# Reading a nanobody interface on a tail protein

The target was a tail protein, or possibly one domain of it: MRKLKEMLVSWDILRNANFSPIFFLQGDYGIGNIKIVLKNLKDFQGNIRAVFCSSNNPTEPYVVEKEIDSTITTNIDIAIPNEILQGFGKVFCRLVLRSSDRGKIVGSIQEVYFHVVEKKDWEFLEPLLPSDEKEYVKDVVDELYEILKNSKNELKEYADQLKDDMQKDIITLEEAQAIIDKYKNQNKE

The starting nanobody was: QVQLQESGGGLVQAGGSLRLSCAASGRTYDPDLMGWYRQAPGKEREFVATILFFGFALYADSVKGRFTISRDNAKNTVYLQMNSLKPEDTAVYYCAALEEWGKVDPRDPNIYDYWGQGTQVTVSS

Here is the predicted structure of the unmutated complex.
């Protein structure tokens, strides 16, 4: 079972949200989260509404709403709808913060996005994916996803090499990290 | 609080072009959906085009390839470029907006919160 994966969104309500888009895997279930850290929100009660739309199924939105009381917490977890993770491609998410008093929008409406990697493009990486037994390779998988963000052909070449190495008798965390370090250095150039 | 104002309608010969504009007042509002509907005399209001908040456009089959919807976020304005106009396109064109979109069909006119007053488009033979 894969571990929880979350995209961090830092949202100062006086400014635009700051985020770095990440990759989720098509077919994941119950592991997707957006963590929103709200700033400059004083004595606020209301809700946040998140509307998710996949670029590959743009007429089927999925809505998540969460009640907010800034006197209790300003760290808000929005579970990514599992239906979004069963699709693939770029996913748009509109965030709207509204007060309980008359439903007024607070700050500006924000648009964030992330990616869901199509199963055919990642299934050869499955032995490296985070699990209860393979938690120690999570950073390796995250680095491979960053490379996918930049080039599919490059990821496929390096993933084929990793797959061959993992299919040998035993590969250690140190050996896996050395392979990832080798190809991080190639991408820096 | 949100008000929609259409402009750009008029009389044009078949094969001609018009560009409709719909400006939303209240620059603090950015609806999830904006779209165009039309109504010919004696007919029900029909879907023409809608634009989603991330810029993806949907069109009625009857206008695909001839009409283009677009959105200018800086001006809070949506446009409908109408090319290769036909007499069948003669109608009052309405701008519509839905502030918060959920699990509803964006082509259903009954979901929209705000409507403009309409602009007449007449296409002569």
């Amino acid at each position: 079972m894969r571990k929880l994966k979350e995209m961090l969104v830092s949202w100062d309500i006086l400014r635009n949200a700051n985020f770095s888009p990440i990759f989720f895997l098509q077919g994941d279930y119950g592991i997707g989260n957006i963590k929103i850290v709200l700033k400059n929100l004083k004595d606020f009660q209301g809700n946040i509404r998140a509307v998710f739309c996949s670029s590959n199924n743009p007429t089927e939105p999925y809505v998540v709403e969460k009640e907010i009381d800034s006197t209790i917490t300003t760290n808000i977890d929005i579970a990514i709808p599992n239906e979004i993770l069963q699709g693939f491609g770029k996913v748009f998410c509109r965030l709207v913060l509204r007060s309980s008093d008359r439903g007024k929008i607070v700050g500006s409406i924000q648009e964030v996005y992330f990616h869901v990697v199509e199963k055919k493009d990642w299934e050869f990486l499955e032995p490296l994916l985070p699990s209860d037994e393979k938690e120690y390779v999570k950073d390796v998988v995250d680095e491979l996803y960053e490379i996918l963000k930049n080039s599919k052909n490059e990821l496929k070449e390096y993933a084929d090499q990793l797959k061959d190495d993992m299919q040998k008798d035993i590969i250690t965390l140190e050996e896996a990290q050395a392979i990832i370090d080798k190809y991080k250095n190639q991408n820096k150039e | 609080q949100v008000q929609l104002q259409e402009s750009g309608g008029g009389l044009v010969q078949a094969g001609g072009s018009l560009r409709l504009s719909c400006a939303a007042s209240g620059r603090t509002y950015d609806p999830d959906l904006m779209g165009w509907y039309r109504q010919a005399p004696g007919k029900e209001r029909e879907f023409v085009a809608t634009i989603l908040f991330f810029g993806f456009a949907l069109y009625a089959d009857s206008v695909k390839g001839r009409f283009t919807i677009s959105r200018d976020n800086a001006k809070n304005t949506v446009y409908l470029q109408m090319n290769s106009l036909k007499p069948e396109d003669t109608a009052v064109y309405y701008c519509a907006a839905l502030e918060e979109w959920g699990k509803v069909d964006p082509r259903d006119p009954n979901i929209y919160d705000y409507w403009g007053q309409g602009t007449q488009v007449t296409v002569s033979s």

At the site, target strands presented three arginines, R49, R94 and R98, alongside the nonpolar V51, C53 and F92. A target loop added P58, T59, E60 and P61. Numbering runs sequentially along each chain, with no antibody scheme.

All structures and binding outcomes here were computed, and none was tested experimentally. Each step ranked one mutation against the incumbent, the best design up to that point.

## The CDR3 edge and CDR1

Consider G to R at position 102, which tended to leave predicted binding alone. The CDR3 glycine had only grazed target R49, P61 and V63. The variant could not be placed reliably, so its contacts were uncertain, and the starting design remained the incumbent.

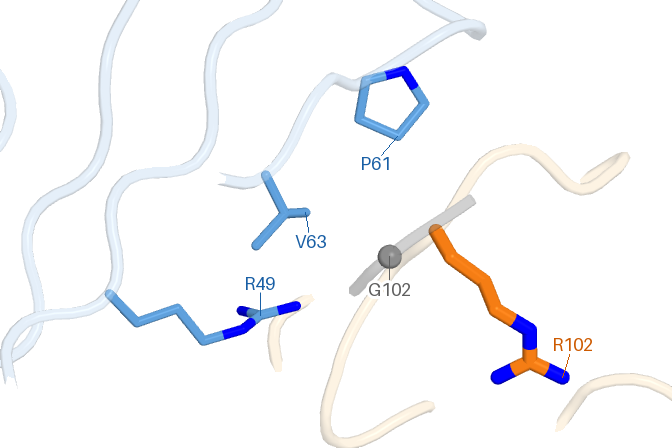
G to R at position 102, with the old side chain gray, the new one orange, and target R49, P61 and V63 blue. These views use one predicted model apiece and draw its polar contacts as dashes; only those that persist from model to model count as bonds in the text.

D to Q at position 30 was predicted to be beneficial and was carried forward. This CDR1 residue kept its backbone hydrogen bond to target R94 but gave up a salt bridge to the same arginine. The charge appeared dispensable, though the contacts did not explain the gain.

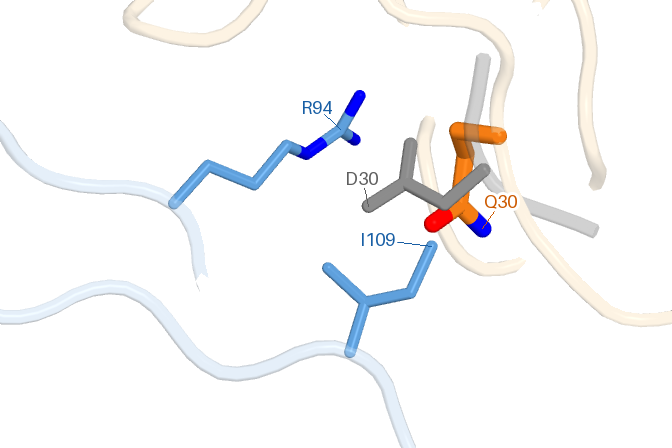
D to Q at position 30, with target R94 and I109.

Against the new incumbent, D to W at position 32 sharply lowered computed affinity and was dropped. The aspartate had formed salt bridges with target R49 and R94, while the variant had no dependable pose. A bulky indole may have been hard to fit beside those arginines.

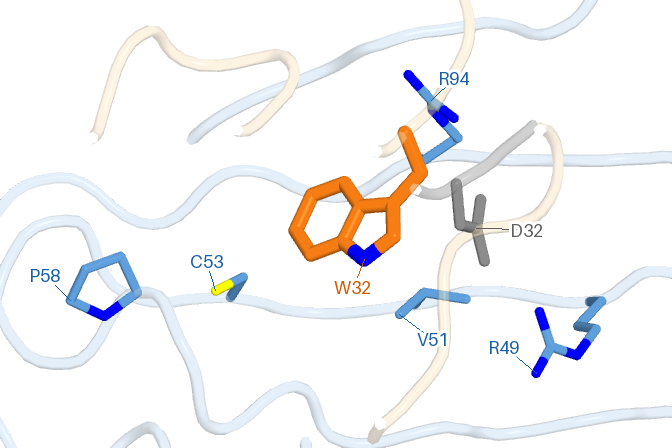
D to W at position 32, with target R49, V51, C53, P58 and R94.

## The strand surface and its rim

Following F to W at position 53, the nanobody was expected to bind more tightly, and this variant became the incumbent. The CDR2 phenylalanine had rested against target V51, C53, F92 and R94. Tryptophan lay against F92, R94 and E111, while binder L52 lost contact with target P58. The broader ring may have covered the strands better.

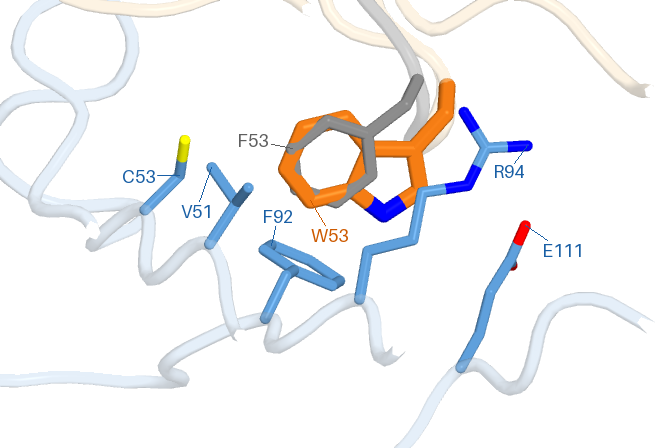
F to W at position 53, with target V51, C53, F92, R94 and E111.

Consider G to R at position 102 on this background, where it improved predicted binding and was kept. Like glycine, arginine merely brushed target R49 and P61. Next door, binder K103 gained a salt bridge to target E60 and contact with P61, although binder L58 parted from target T59. The benefit may therefore have been indirect and dependent on the intervening mutations.

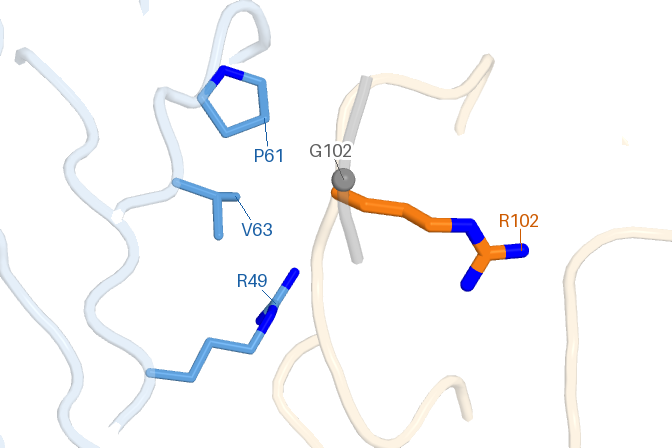
G to R at position 102, with target R49, P61 and V63.

D to Q at position 32 was roughly neutral for modelled binding, so aspartate stayed. Glutamine replaced the salt bridge to target R94 with packing. Among other shifts, binder W53 and N73 reached target Q110, and binder Q30 lost a hydrogen bond to R94. A modest polar side chain seemed sufficient here, even without a charge.

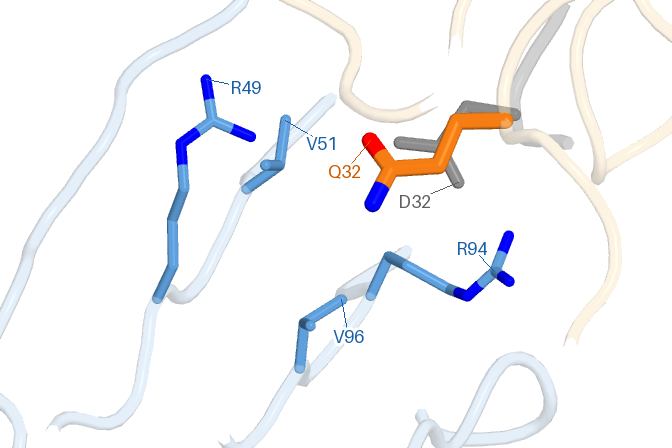
D to Q at position 32, with target R49, V51, R94 and V96.

Relative to the incumbent, W to Q at position 53 greatly reduced predicted affinity and was rejected. In the incumbent's model, tryptophan spanned target V51, C53, F92, R94 and E111. The variant's placement was unreliable, but a flexible amide probably could not replace the flat, nonpolar surface of either aromatic residue.

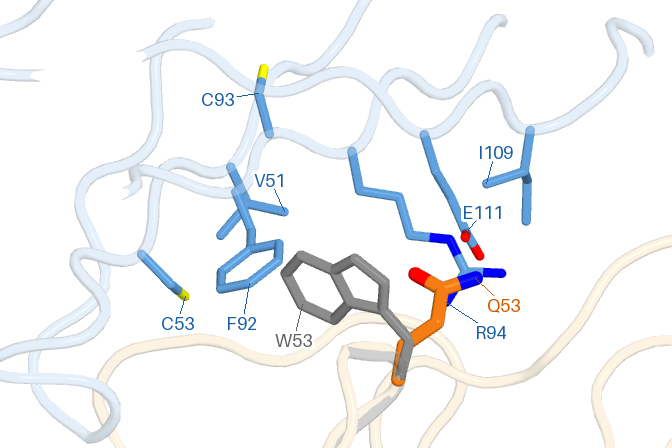
W to Q at position 53, laid onto the earlier design's pose, with target V51, C53, F92, R94 and E111.

## CDR3 and the target's arginines

After E to P at position 100, the nanobody was expected to bind far less tightly, and the incumbent stood. Glutamate had leaned on target R49 and paired with R98, whereas proline made no consistent contact. Binder W101 also lost its backbone hydrogen bond to R49, although binder E99 gained a salt bridge there. Proline's constrained backbone may have distorted CDR3.

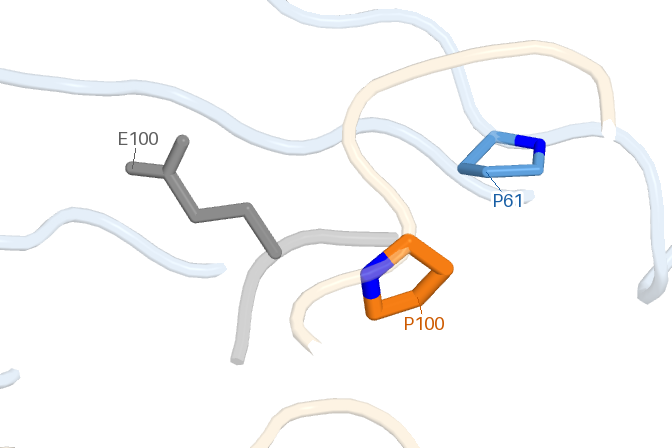
E to P at position 100, with the old binder laid onto the new pose and target P61 shown.

W to Y at position 101 was predicted to help binding and was adopted. The backbone hydrogen bond to target R49 survived, and the ring's contacts shifted from target T59 and P61 to C53 and P61. Binder K103 no longer touched P61. The smaller ring perhaps sat more comfortably between loop and strand.

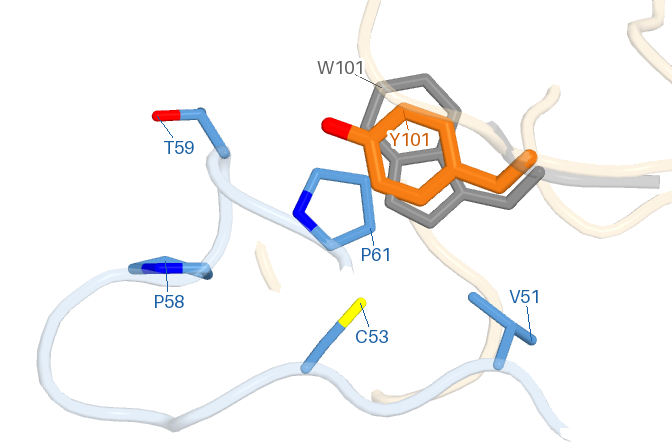
W to Y at position 101, with target V51, C53, P58, T59 and P61.

With that design as the baseline, D to R at position 32 cut computed affinity steeply and was discarded. Aspartate had paired with target R94, and no trustworthy pose emerged for its replacement. A long, positive side chain plausibly brought both crowding and repulsion, consistent with glutamine being tolerated where tryptophan was not.

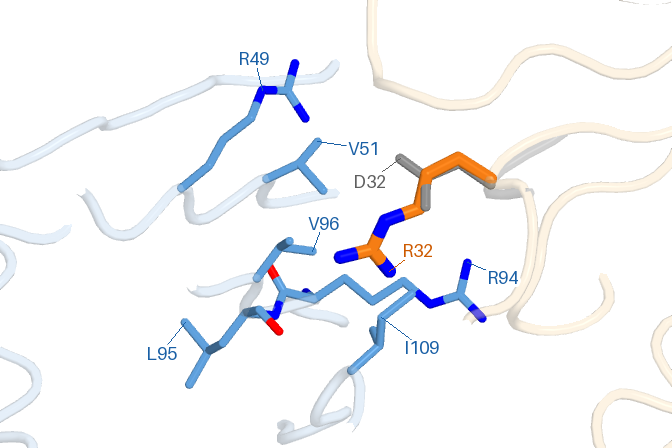
D to R at position 32, laid onto the earlier design's pose, with target R49, V51, R94 and V96.

## The target's loops and nearby nonpolar patches

Following K to H at position 103, binding was expected to weaken, so lysine was retained. Its salt bridge with target E60 gave way to a hydrogen bond and packing against that residue. Histidine is shorter and mostly uncharged at neutral pH, which probably made it a poorer partner for the carboxylate.

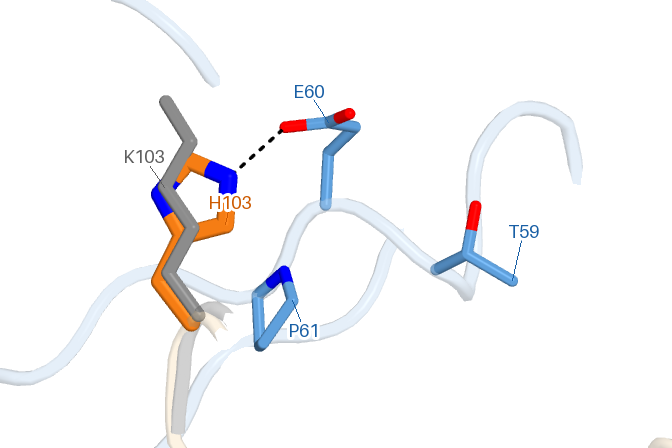
K to H at position 103, with target T59, E60 and P61.

Take E to W at position 100, which left predicted binding about level and was not carried forward. Salt bridges to target R49 and R98 were exchanged for nonpolar contacts with V96, I105 and I109, while binder D32 picked up a bridge to R49. The trade appeared even, suggesting that proline's penalty involved more than lost charge.

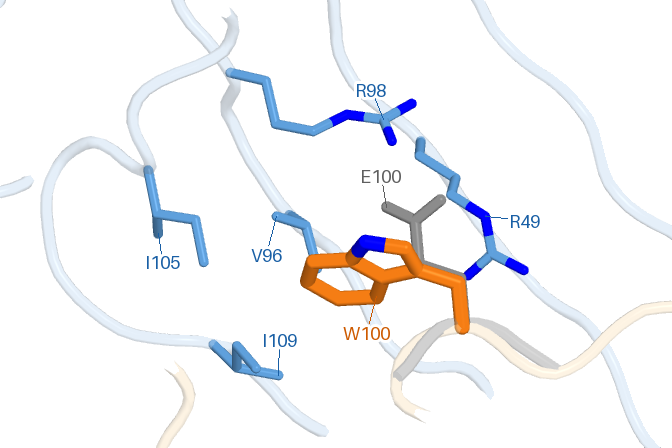
E to W at position 100, with target R49, V96, R98, I105 and I109.

F to L at position 54 was strongly detrimental to modelled binding, and phenylalanine stayed. Leucine still met target C53 and F92 but no longer reached P58, which binder L52 now touched. Binder P31 also lost its backbone hydrogen bond to target R94, and binder F56 left target T59. The ring may have seated CDR2 by spanning strands and loop together.

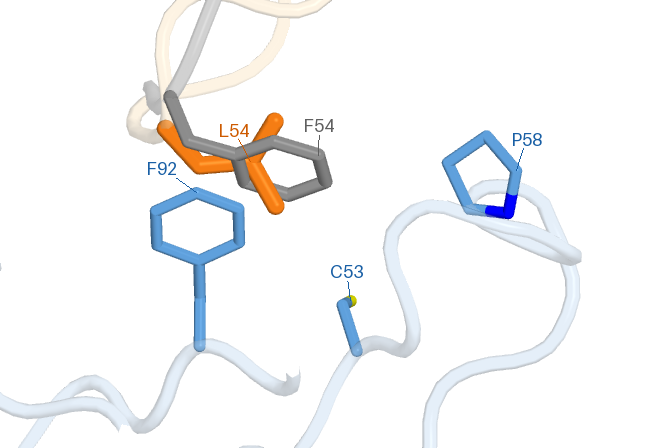
F to L at position 54, with target C53, P58 and F92.

Y to F at position 29 kept computed affinity near baseline, leaving the incumbent in place. Tyrosine had lain against target I105 and I109, while phenylalanine found no lasting contact. Either that packing mattered little, or a salt bridge gained between binder D32 and target R49 offset its loss.

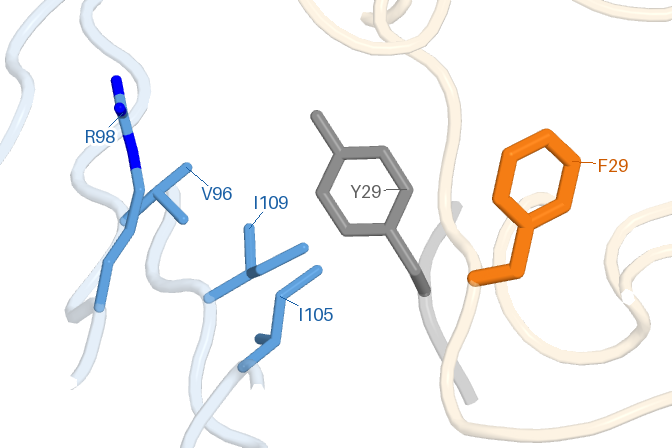
Y to F at position 29, with target V96, R98, I105 and I109.

After K to Y at position 103, the nanobody was predicted to bind much less tightly, and the mutation was set aside. Tyrosine settled against target P61 and gave up the salt bridge to E60. As with histidine, binder F56 lost contact with target T59. Histidine had at least held on to E60, which may explain its smaller penalty.

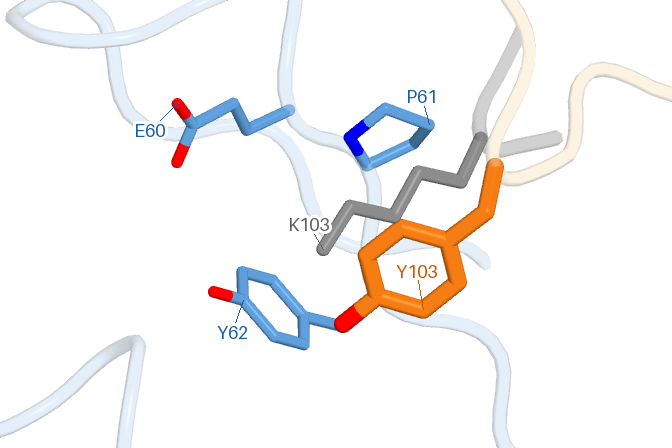
K to Y at position 103, with target E60, P61 and Y62.

## The interface as a whole

The best design combined D to Q at position 30, F to W at position 53, W to Y at position 101 and G to R at position 102. It ranked far above the start in predicted binding, with a confidently modelled interface.

Its sequence was: QVQLQESGGGLVQAGGSLRLSCAASGRTYQPDLMGWYRQAPGKEREFVATILWFGFALYADSVKGRFTISRDNAKNTVYLQMNSLKPEDTAVYYCAALEEYRKVDPRDPNIYDYWGQGTQVTVSS

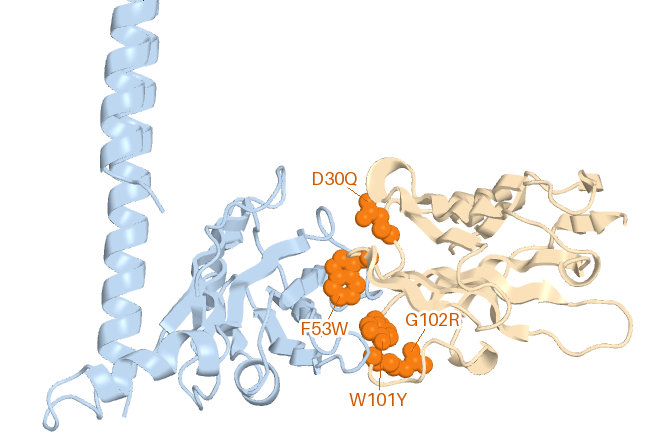
The whole final complex, with the target pale blue, the binder pale orange and side chains that differ from the start as orange spheres.

The predictions favored aromatic binder residues around target C53 and F92: W53 across the strands, F54 reaching target P58, and Y101 against target P61, with its backbone bonded to R49. Around them, they favored a positive lysine at binder position 103 for target E60, and glutamine at 30 with aspartate or glutamine at 32 beside target R94. Arginine at 102 helped only on the later background.

Binder position 100 accepted either glutamate's salt bridges or tryptophan's packing, and position 29 took tyrosine or phenylalanine. The models argued against bulk or positive charge at 32, proline at 100, removing the rings at 53 or 54, and giving up the charge pair at 103.